# Reading a nanobody interface on phosphoglycerate kinase

The binder covered a mostly helical surface of the target, a protein annotated as phosphoglycerate kinase (possibly one domain of it). Nonpolar side chains there lay beside an acidic stretch and a pair of arginines.

Target sequence: MGLDMYAYRLKAAEGYSLPNTDVKFDLHEHDQFHYWRKHHDLHGWMRKVYECKGGTGPDFNCNSVRLEEEDLDALQVAILERQLPQTQGFFFGSNEPDDESDSDDLKFIQAARDAIREGYAVYYDSWW

Starting nanobody: QVQLQESGGGLVQAGGSLRLSCAASGSLSSNVVVGWYRQAPGKQREFVAISYNDFHYYAGSVKGRFTISRDNAKNTVYLQMNSLEPEDTAVYYCNVIRRSQTYWGQGTQVTVSA

Backbone model:
Amino acid sequence: MGLDMYAYRLKAAEGYSLPNTDVKFDLHEHDQFHYWRKHHDLHGWMRKVYECKGGTGPDFNCNSVRLEEEDLDALQVAILERQLPQTQGFFFGSNEPDDESDSDDLKFIQAARDAIREGYAVYYDSWW
Amino acid sequence: QVQLQESGGGLVQAGGSLRLSCAASGSLSSNVVVGWYRQAPGKQREFVAISYNDFHYYAGSVKGRFTISRDNAKNTVYLQMNSLEPEDTAVYYCNVIRRSQTYWGQGTQVTVSA
């Protein structure tokens, strides 16, 4: 059991618009271009974006959210300024930030920007 | 292609308040990333606050004392600074990020006297 996190890219058919949250089709059949495991602070950030875009899934599990360039700009600042929400609760420890985690997230951001500029919609989704 | 102009800086006594404004030349929608940074003499520019949709992030040193807000109809970003301390003395810059490009204002001086 654990948090698996995915980024997908896809193009809508001509004349078809893609929703901002909770797509009804299987994202796993599309191009997965990034994966994280147990990046709880990022997951918390994605949940806030999901809610801001009208998402209502109570647990933010298997709930997708579309990311636009402005979302990626905000994420980059949050990573560089150490502003991702801390996943606090009754944890018996915390993840330490490190350069490899930041580097991986920045690679995701660049890949997502490239996809958007090539006409793809980008979605985050997760399983836990 | 975004021009920014800060205003509202000045001299204030410790414990006082100031409200900074930043007028943008382009349209600001709620999902455009806007922020405030500051630079004290001899130091590197440091993060103060950022606004993006309903997200408001603050540096630890200002959290609870400073509030970022925006009026998108006026293309203006604000920084309300309360309980000012001498350590808050700096030039304050607003910024906007658009398409991965960061645009900065000219800055406004805030001086907090003991």
């Amino acid at each position: 059991m654990g948090l698996d996190m995915y980024a997908y890219r896809l193009k809508a058919a001509e004349g078809y618009s893609l929703p901002n949250t909770d797509v009804k089709f299987d994202l796993h059949e599309h191009d997965q271009f990034h994966y994280w495991r147990k990046h709880h602070d990022l997951h918390g950030w994605m949940r806030k974006v999901y809610e801001c875009k009208g998402g209502t899934g109570p647990d933010f599990n298997c709930n997708s959210v579309r990311l636009e360039e402005e979302d990626l700009d905000a994420l980059q600042v949050a990573i560089l300024e150490r502003q991702l929400p801390q996943t606090q609760g009754f944890f018996f420890g915390s993840n330490e930030p490190d350069d490899e985690s930041d580097s991986d997230d920045l690679k995701f951001i660049q890949a997502a920007r490239d996809a958007i500029r090539e006409g793809y919609a980008v979605y985050y989704d997760s399983w836990w | 292609q975004v021009q920014l102009q800060e205003s509202g800086g000045g001299l204030v006594q410790a414990g006082g308040s100031l409200r900074l404004s930043c007028a943008a030349s382009g349209s600001l929608s709620s999902n455009v990333v806007v922020g405030w940074y500051r630079q004290a003499p001899g130091k590197q520019r440091e993060f103060v606050a950022i606004s993006y949709n309903d997200f408001h992030y603050y540096a630890g040193s200002v959290k609870g004392r400073f509030t970022i807000s925006r009026d998108n109809a006026k293309n203006t970003v604000y920084l309300q600074m309360n309980s000012l301390e001498p350590e808050d003395t700096a030039v304050y810059y607003c910024n906007v990020i658009r398409r991965s490009q960061t645009y900065w204002g000219q800055g406004t001086q805030v001086t907090v006297s003991a």

All structures and changes in binding came from computation, not from experiment. Residues are numbered sequentially along each chain, without an antibody numbering scheme, and every mutation was in the binder.

## Trial 1

Asn53Tyr/Ile97Leu/Ser100Gly improved predicted binding and became the running best. In CDR2, Tyr53 kept asparagine's contact with target Cys52 and also reached Lys53. In CDR3, Leu97 lay against target Asp73, as isoleucine had. Gly100 gave up serine's hydrogen bonds to target Arg113 and Arg117, but its backbone and that of binder Arg99 now bonded to Asp73. Glycine may have let the loop settle closer, although no mutation was tested alone.

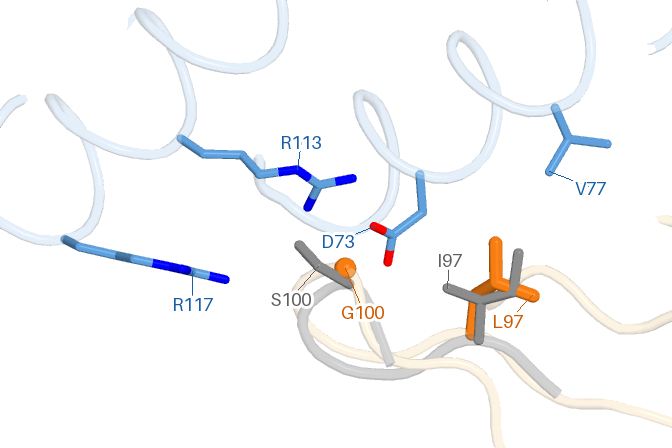
Ser100Gly and Ile97Leu near target Asp73, Arg113 and Arg117, with old side chains gray, new ones orange and target residues blue. Throughout, dashed lines are the polar contacts of just the one model drawn; the description keeps to bonds found in a majority of the models.

## Trial 2

Tyr57Leu/Arg99Tyr/Gln101Val left predicted binding essentially unchanged and was not kept. Binder position 57 traded target Gln83 for Trp45. Tyr99 retained arginine's contact with target Glu69 and its backbone bonds to Asp73 and Arg117, and added contact with Glu70. Neither residue at binder position 101 engaged the target steadily.

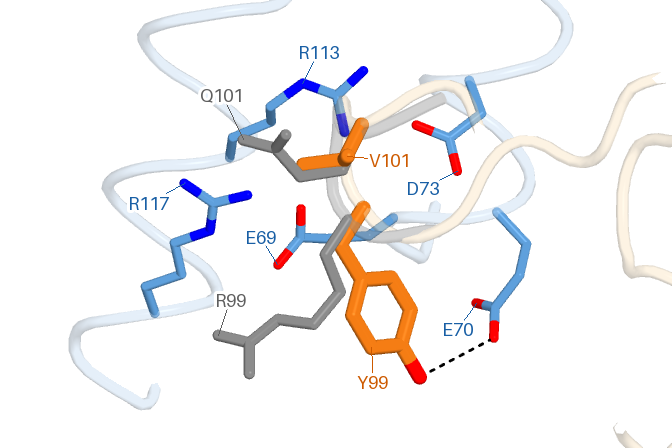
Arg99Tyr and Gln101Val with target Glu69, Glu70, Asp73 and Arg117.

## Trial 3

Tyr52Val/Tyr58Phe greatly reduced predicted binding, and the binder could not be placed reliably. Its Tyr52 had touched target Trp45, Val49 and Ala74 and hydrogen-bonded to Asp71, a span too long for valine. Binder Tyr58 had bonded to target Gln83 through its backbone, which phenylalanine shares, so position 52 was the likelier cause.

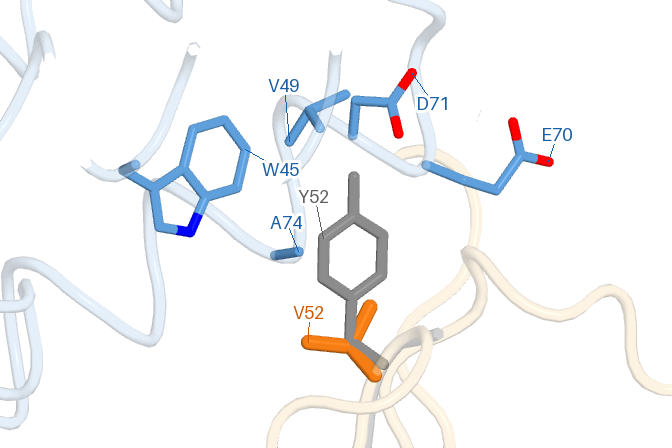
Tyr52Val with target Trp45, Val49, Asp71 and Ala74.

## Trial 4

Tyr53Val/Arg98Asn was expected to be a weaker binder. Val53 lost tyrosine's contacts with target Cys52 and Lys53, probably for lack of reach, and binder Tyr52 came away from target Trp45. Binder position 98 only grazed target Asp73 before and after.

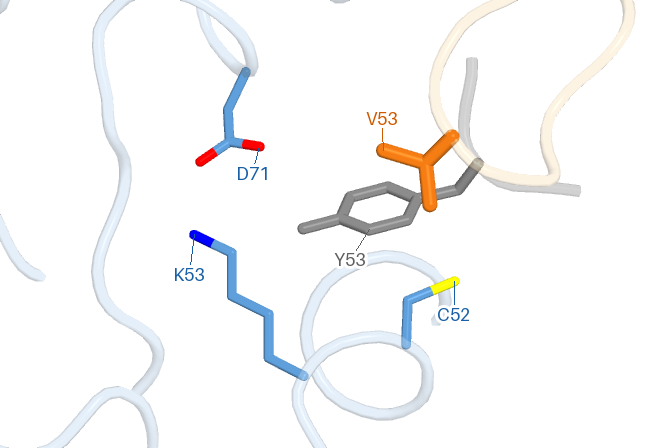
Tyr53Val beside target Cys52 and Lys53.

## Trial 5

With Tyr52Arg/Arg99Tyr, predicted binding fell sharply and no dependable pose emerged. The binder had tolerated Tyr99 in trial 2, which pointed to Arg52. Arginine could in principle pair with target Asp71, but a flexible, charged chain is a poor substitute for a ring against Trp45 and Val49.

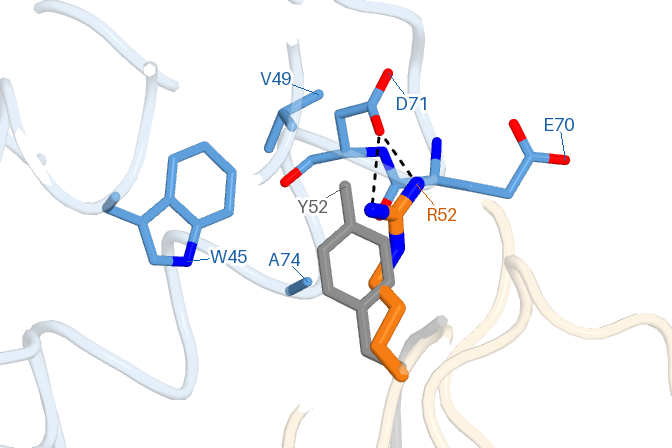
Tyr52Arg among target Trp45, Val49, Asp71 and Ala74.

## Trial 6

Val32Lys/Arg99Asp/Gly100Tyr reduced predicted binding. The binder shifted, and the backbone bonds from its positions 99 and 100 to target Asp73 disappeared, as did the one to Arg117. Tyr100 rested on target Glu69 instead, while Asp99 and CDR1's Lys32 only brushed Glu70. Charge repulsion at 99 or bulk at 100 may have displaced the loop.

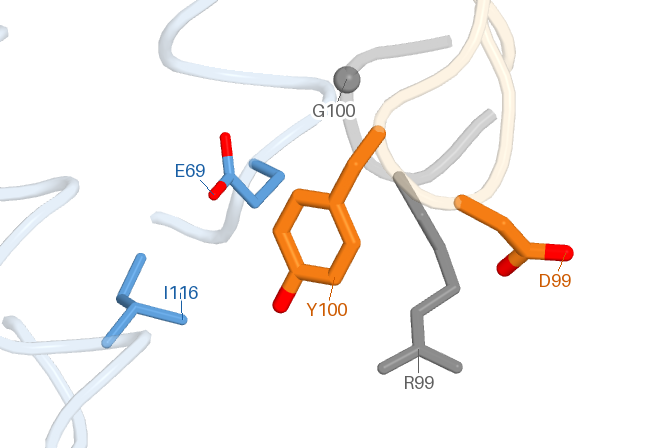
Arg99Asp and Gly100Tyr near target Glu69 and Ile116, with the old binder overlaid on the new pose.

## Trial 7

Val32Ile/Tyr52Phe gave a weaker predicted binder. Ile32, like valine, hardly met target Glu70. Phe52 preserved the ring contacts but lacked the hydroxyl that bonded to target Asp71, and binder Tyr53 and Phe55 lost target Lys53 and Val49, respectively. That bond plausibly helped position CDR2.

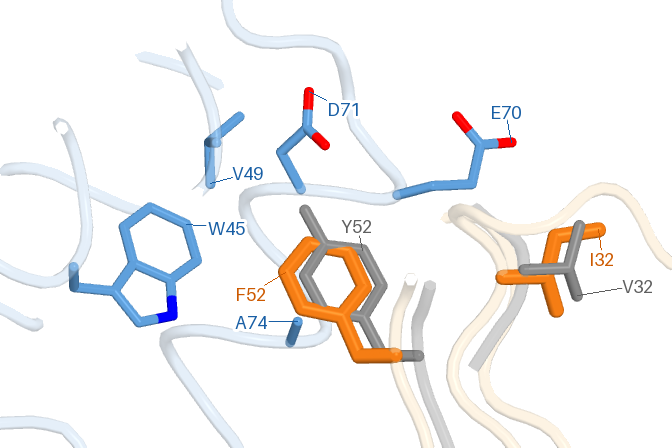
Tyr52Phe and Val32Ile with target Trp45, Val49, Glu70 and Asp71.

## Trial 8

Phe55Trp/Leu97Arg made no clear difference to predicted binding, so the running best stood. Trp55 kept target Trp45 and Lys48 but lost Val49. Arg97 lay against target Asp73 as leucine had, without forming a salt bridge. Both positions seemed to accept larger side chains without benefiting.

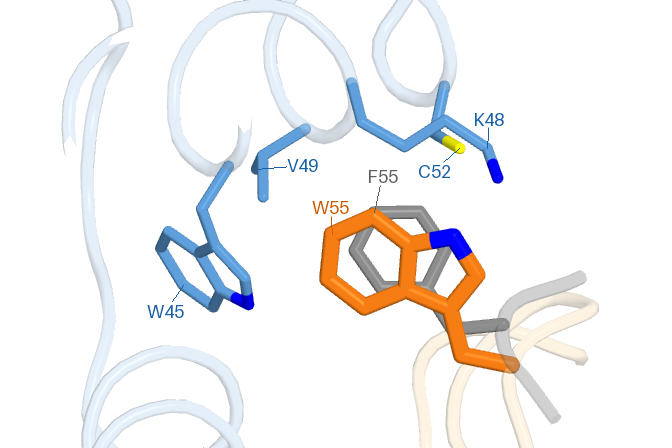
Phe55Trp with target Trp45, Lys48, Val49 and Cys52.

## Trial 9

Tyr52Ile/Arg99Leu/Gly100Asp was expected to be a far weaker binder, and its placement was uncertain. Ile52 offered neither ring nor hydroxyl, and Asp100 put a negative charge where glycine had approached target Asp73. Either could have contributed, and Leu99's part was unresolved.

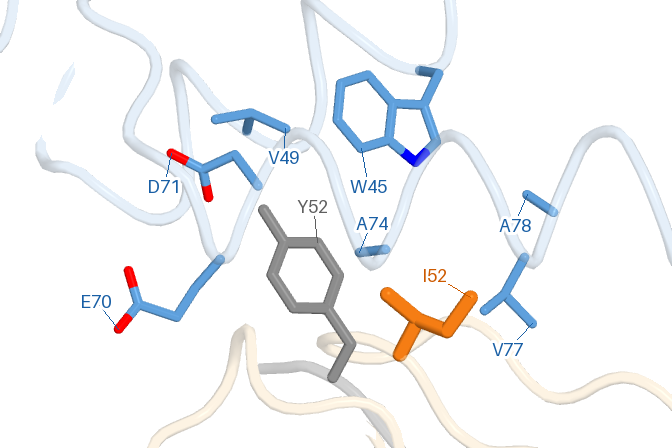
Tyr52Ile with target Trp45, Val49, Asp71 and Ala74.

## Trial 10

Predicted binding dropped with Tyr53Lys/Tyr57Ala. Lys53 of the binder left target Cys52 and Lys53 and only skimmed Glu70 and Asp71. Ala57 lost target Gln83, and binder Tyr52 and Phe55 both lost target Trp45. Removing two rings apparently loosened CDR2.

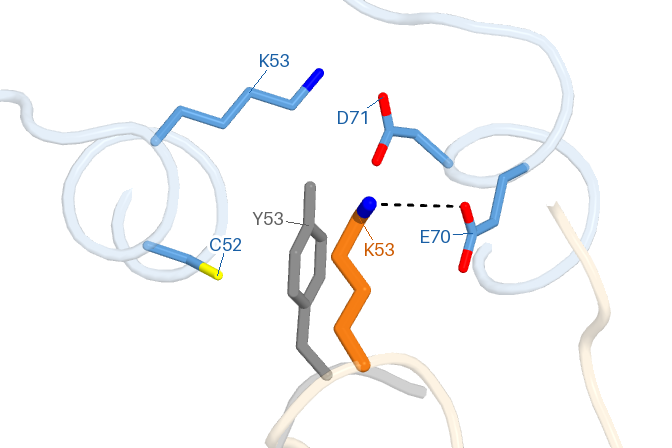
Tyr53Lys with target Cys52, Lys53, Glu70 and Asp71.

## Trial 11

Asn31Arg/Tyr57Asp/Gly100Glu reduced predicted binding. Arg31 added a salt bridge to target Glu70, and Glu100 formed others with Arg113 and Arg117. However, the backbone bonds from binder position 100 to target Asp73 and from 99 to Arg117 were lost, Asp57 scarcely reached target Gln83, and binder Tyr52 left target Trp45. Surface salt bridges compete with water, which may explain why they did not compensate.

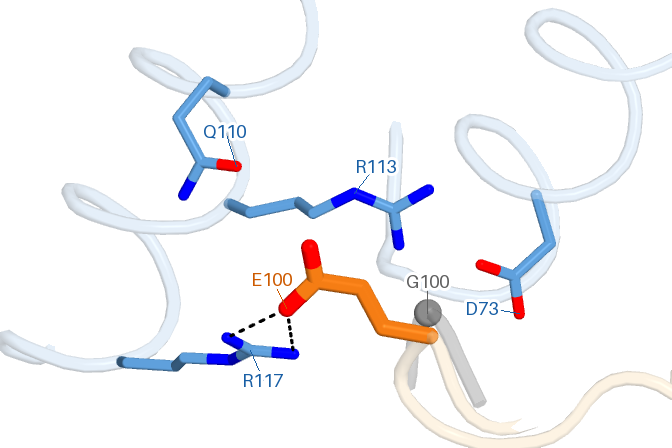
Gly100Glu beside target Asp73, Arg113 and Arg117.

## Trial 12

Tyr52Phe/Arg99Lys was predicted to bind more weakly. Lys99 reproduced arginine's contacts, whereas Phe52 again lacked the bond to target Asp71 and exchanged Val49 for Glu70. The missing hydroxyl was the simplest explanation.

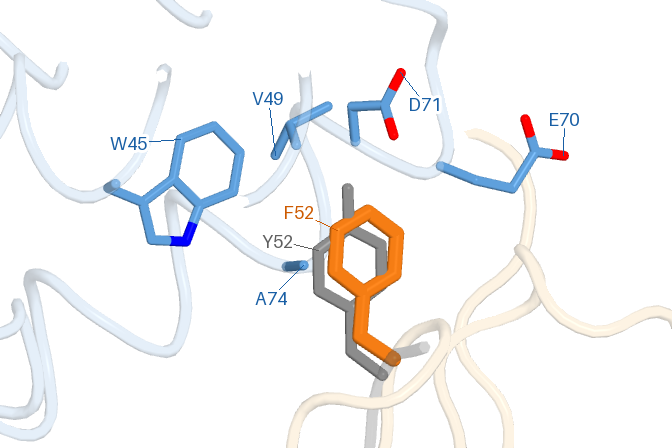
Tyr52Phe with target Trp45, Val49, Glu70 and Asp71.

## Trial 13

Val33Thr/Arg99Tyr improved predicted binding and became the running best. Tyr99 kept the backbone bonds and both touched and hydrogen-bonded to target Glu70, which also gained a salt bridge from binder Arg98. Thr33, in CDR1, sat more loosely on target Asp73 and Ala74 than valine had, though its polarity may suit the acidic surroundings. Tyr99 had brought no net gain in trial 2, so its context probably mattered.

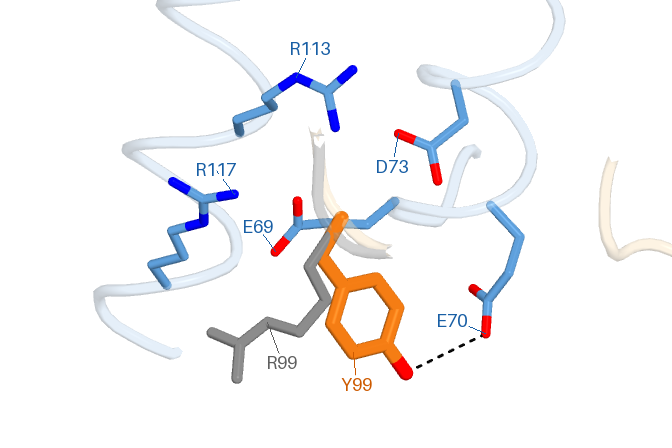
Arg99Tyr with target Glu69, Glu70, Asp73 and Arg117.

## Trial 14

Phe55Ile/Tyr57Leu was expected to be a stronger binder and was carried forward. Ile55 kept target Trp45 and Lys48 and swapped Val49 for Cys52. Leu57 touched target Trp45 and Ala78 as well as Gln83, tyrosine's only partner. Binder Tyr37 lost a hydrogen bond to target Glu81. The two aliphatic side chains may have fitted better together around Trp45, since Leu57 had appeared in trial 2 without a net gain.

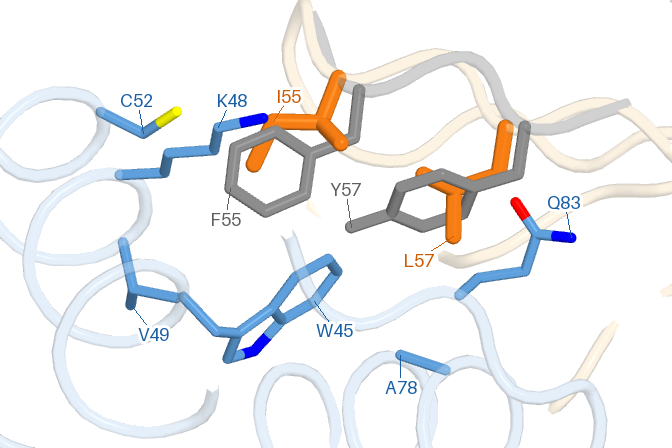
Phe55Ile and Tyr57Leu with target Trp45, Lys48, Cys52, Ala78 and Gln83.

## Trial 15

Tyr52Phe/Leu57Tyr strongly reduced predicted binding. Phe52 lacked the bond to target Asp71, Tyr57 touched only Gln83, and binder positions 52, 55 and 57 all lost target Trp45. Regaining the bond from binder Tyr37 to target Glu81 evidently could not offset this.

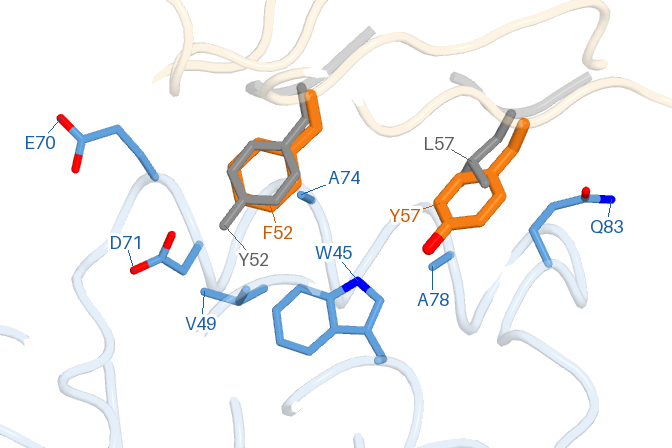
Tyr52Phe and Leu57Tyr with target Trp45, Asp71, Ala78 and Gln83.

## Trial 16

Thr33Val/Leu57Asp/Tyr99Arg yielded a weaker predicted binder. Val33 regained firmer contact with target Asp73 and Ala74, but Arg99 lost tyrosine's hold on Glu70. Asp57, ill suited to a nonpolar patch, kept only target Gln83, and binder Tyr52 and Ile55 also left target Trp45.

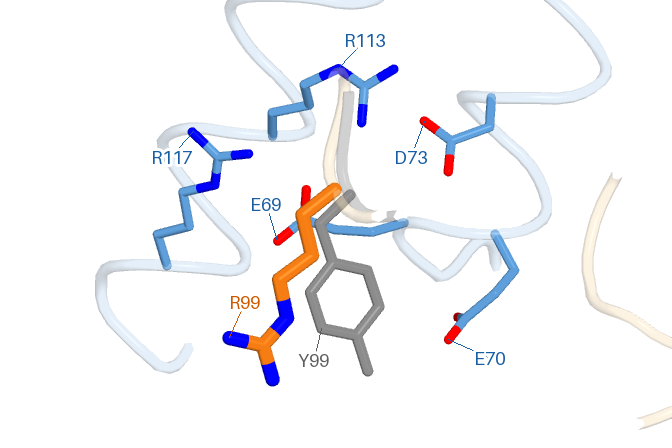
Tyr99Arg with target Glu69, Glu70, Asp73 and Arg117.

## Trial 17

Tyr53Trp/Asp54Gly/Arg98Phe caused a large fall in predicted binding. Trp53 kept target Cys52 but lost Lys53, Phe98 gave up the salt bridge to target Glu70, and binder position 54 remained marginal. These losses did not clearly explain so large a drop, though glycine may have made CDR2 more flexible.

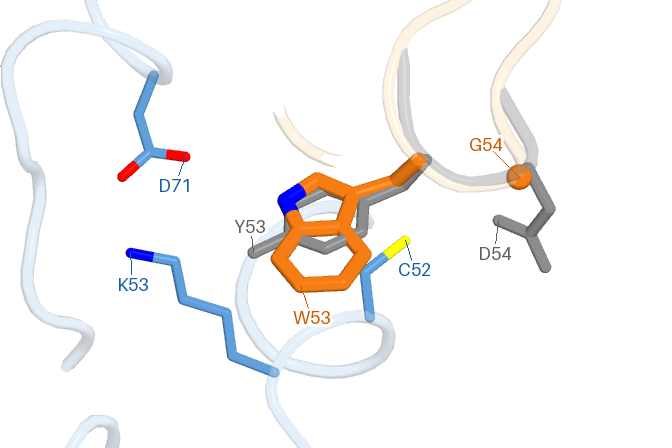
Tyr53Trp and Asp54Gly near target Cys52, Lys53 and Asp71.

## What the predictions favor

The best design came from trial 14 and carried Val33Thr/Asn53Tyr/Phe55Ile/Tyr57Leu/Ile97Leu/Arg99Tyr/Ser100Gly. Its interface was modelled with confidence, and its predicted binding was far better than at the start.

Final nanobody: QVQLQESGGGLVQAGGSLRLSCAASGSLSSNVTVGWYRQAPGKQREFVAISYYDIHLYAGSVKGRFTISRDNAKNTVYLQMNSLEPEDTAVYYCNVLRYGQTYWGQGTQVTVSA

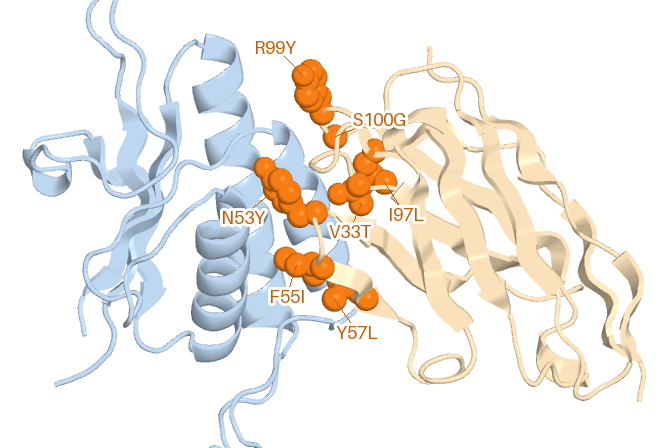
The final complex, with the target pale blue, the binder pale orange and the side chains that differ from the start as orange spheres.

The predictions favored tyrosine at binder position 52 above all, with its ring against target Trp45, Val49 and Ala74 and its hydroxyl bonded to Asp71. Every design that replaced it fared worse, although each carried other mutations. Around it, they favored Tyr53 against target Cys52 and Lys53, and the nonpolar Ile55 and Leu57 against target Trp45.

On the acidic stretch, the preferred arrangement had binder Arg98 and Tyr99 holding target Glu70, with Thr33 nearby and the backbones of Tyr99 and Gly100 bonded to target Asp73. The choices to avoid were small or charged residues at binder positions 53 and 57, bulk or negative charge at 100, and new salt bridges that came at the cost of backbone bonds or contact with target Trp45.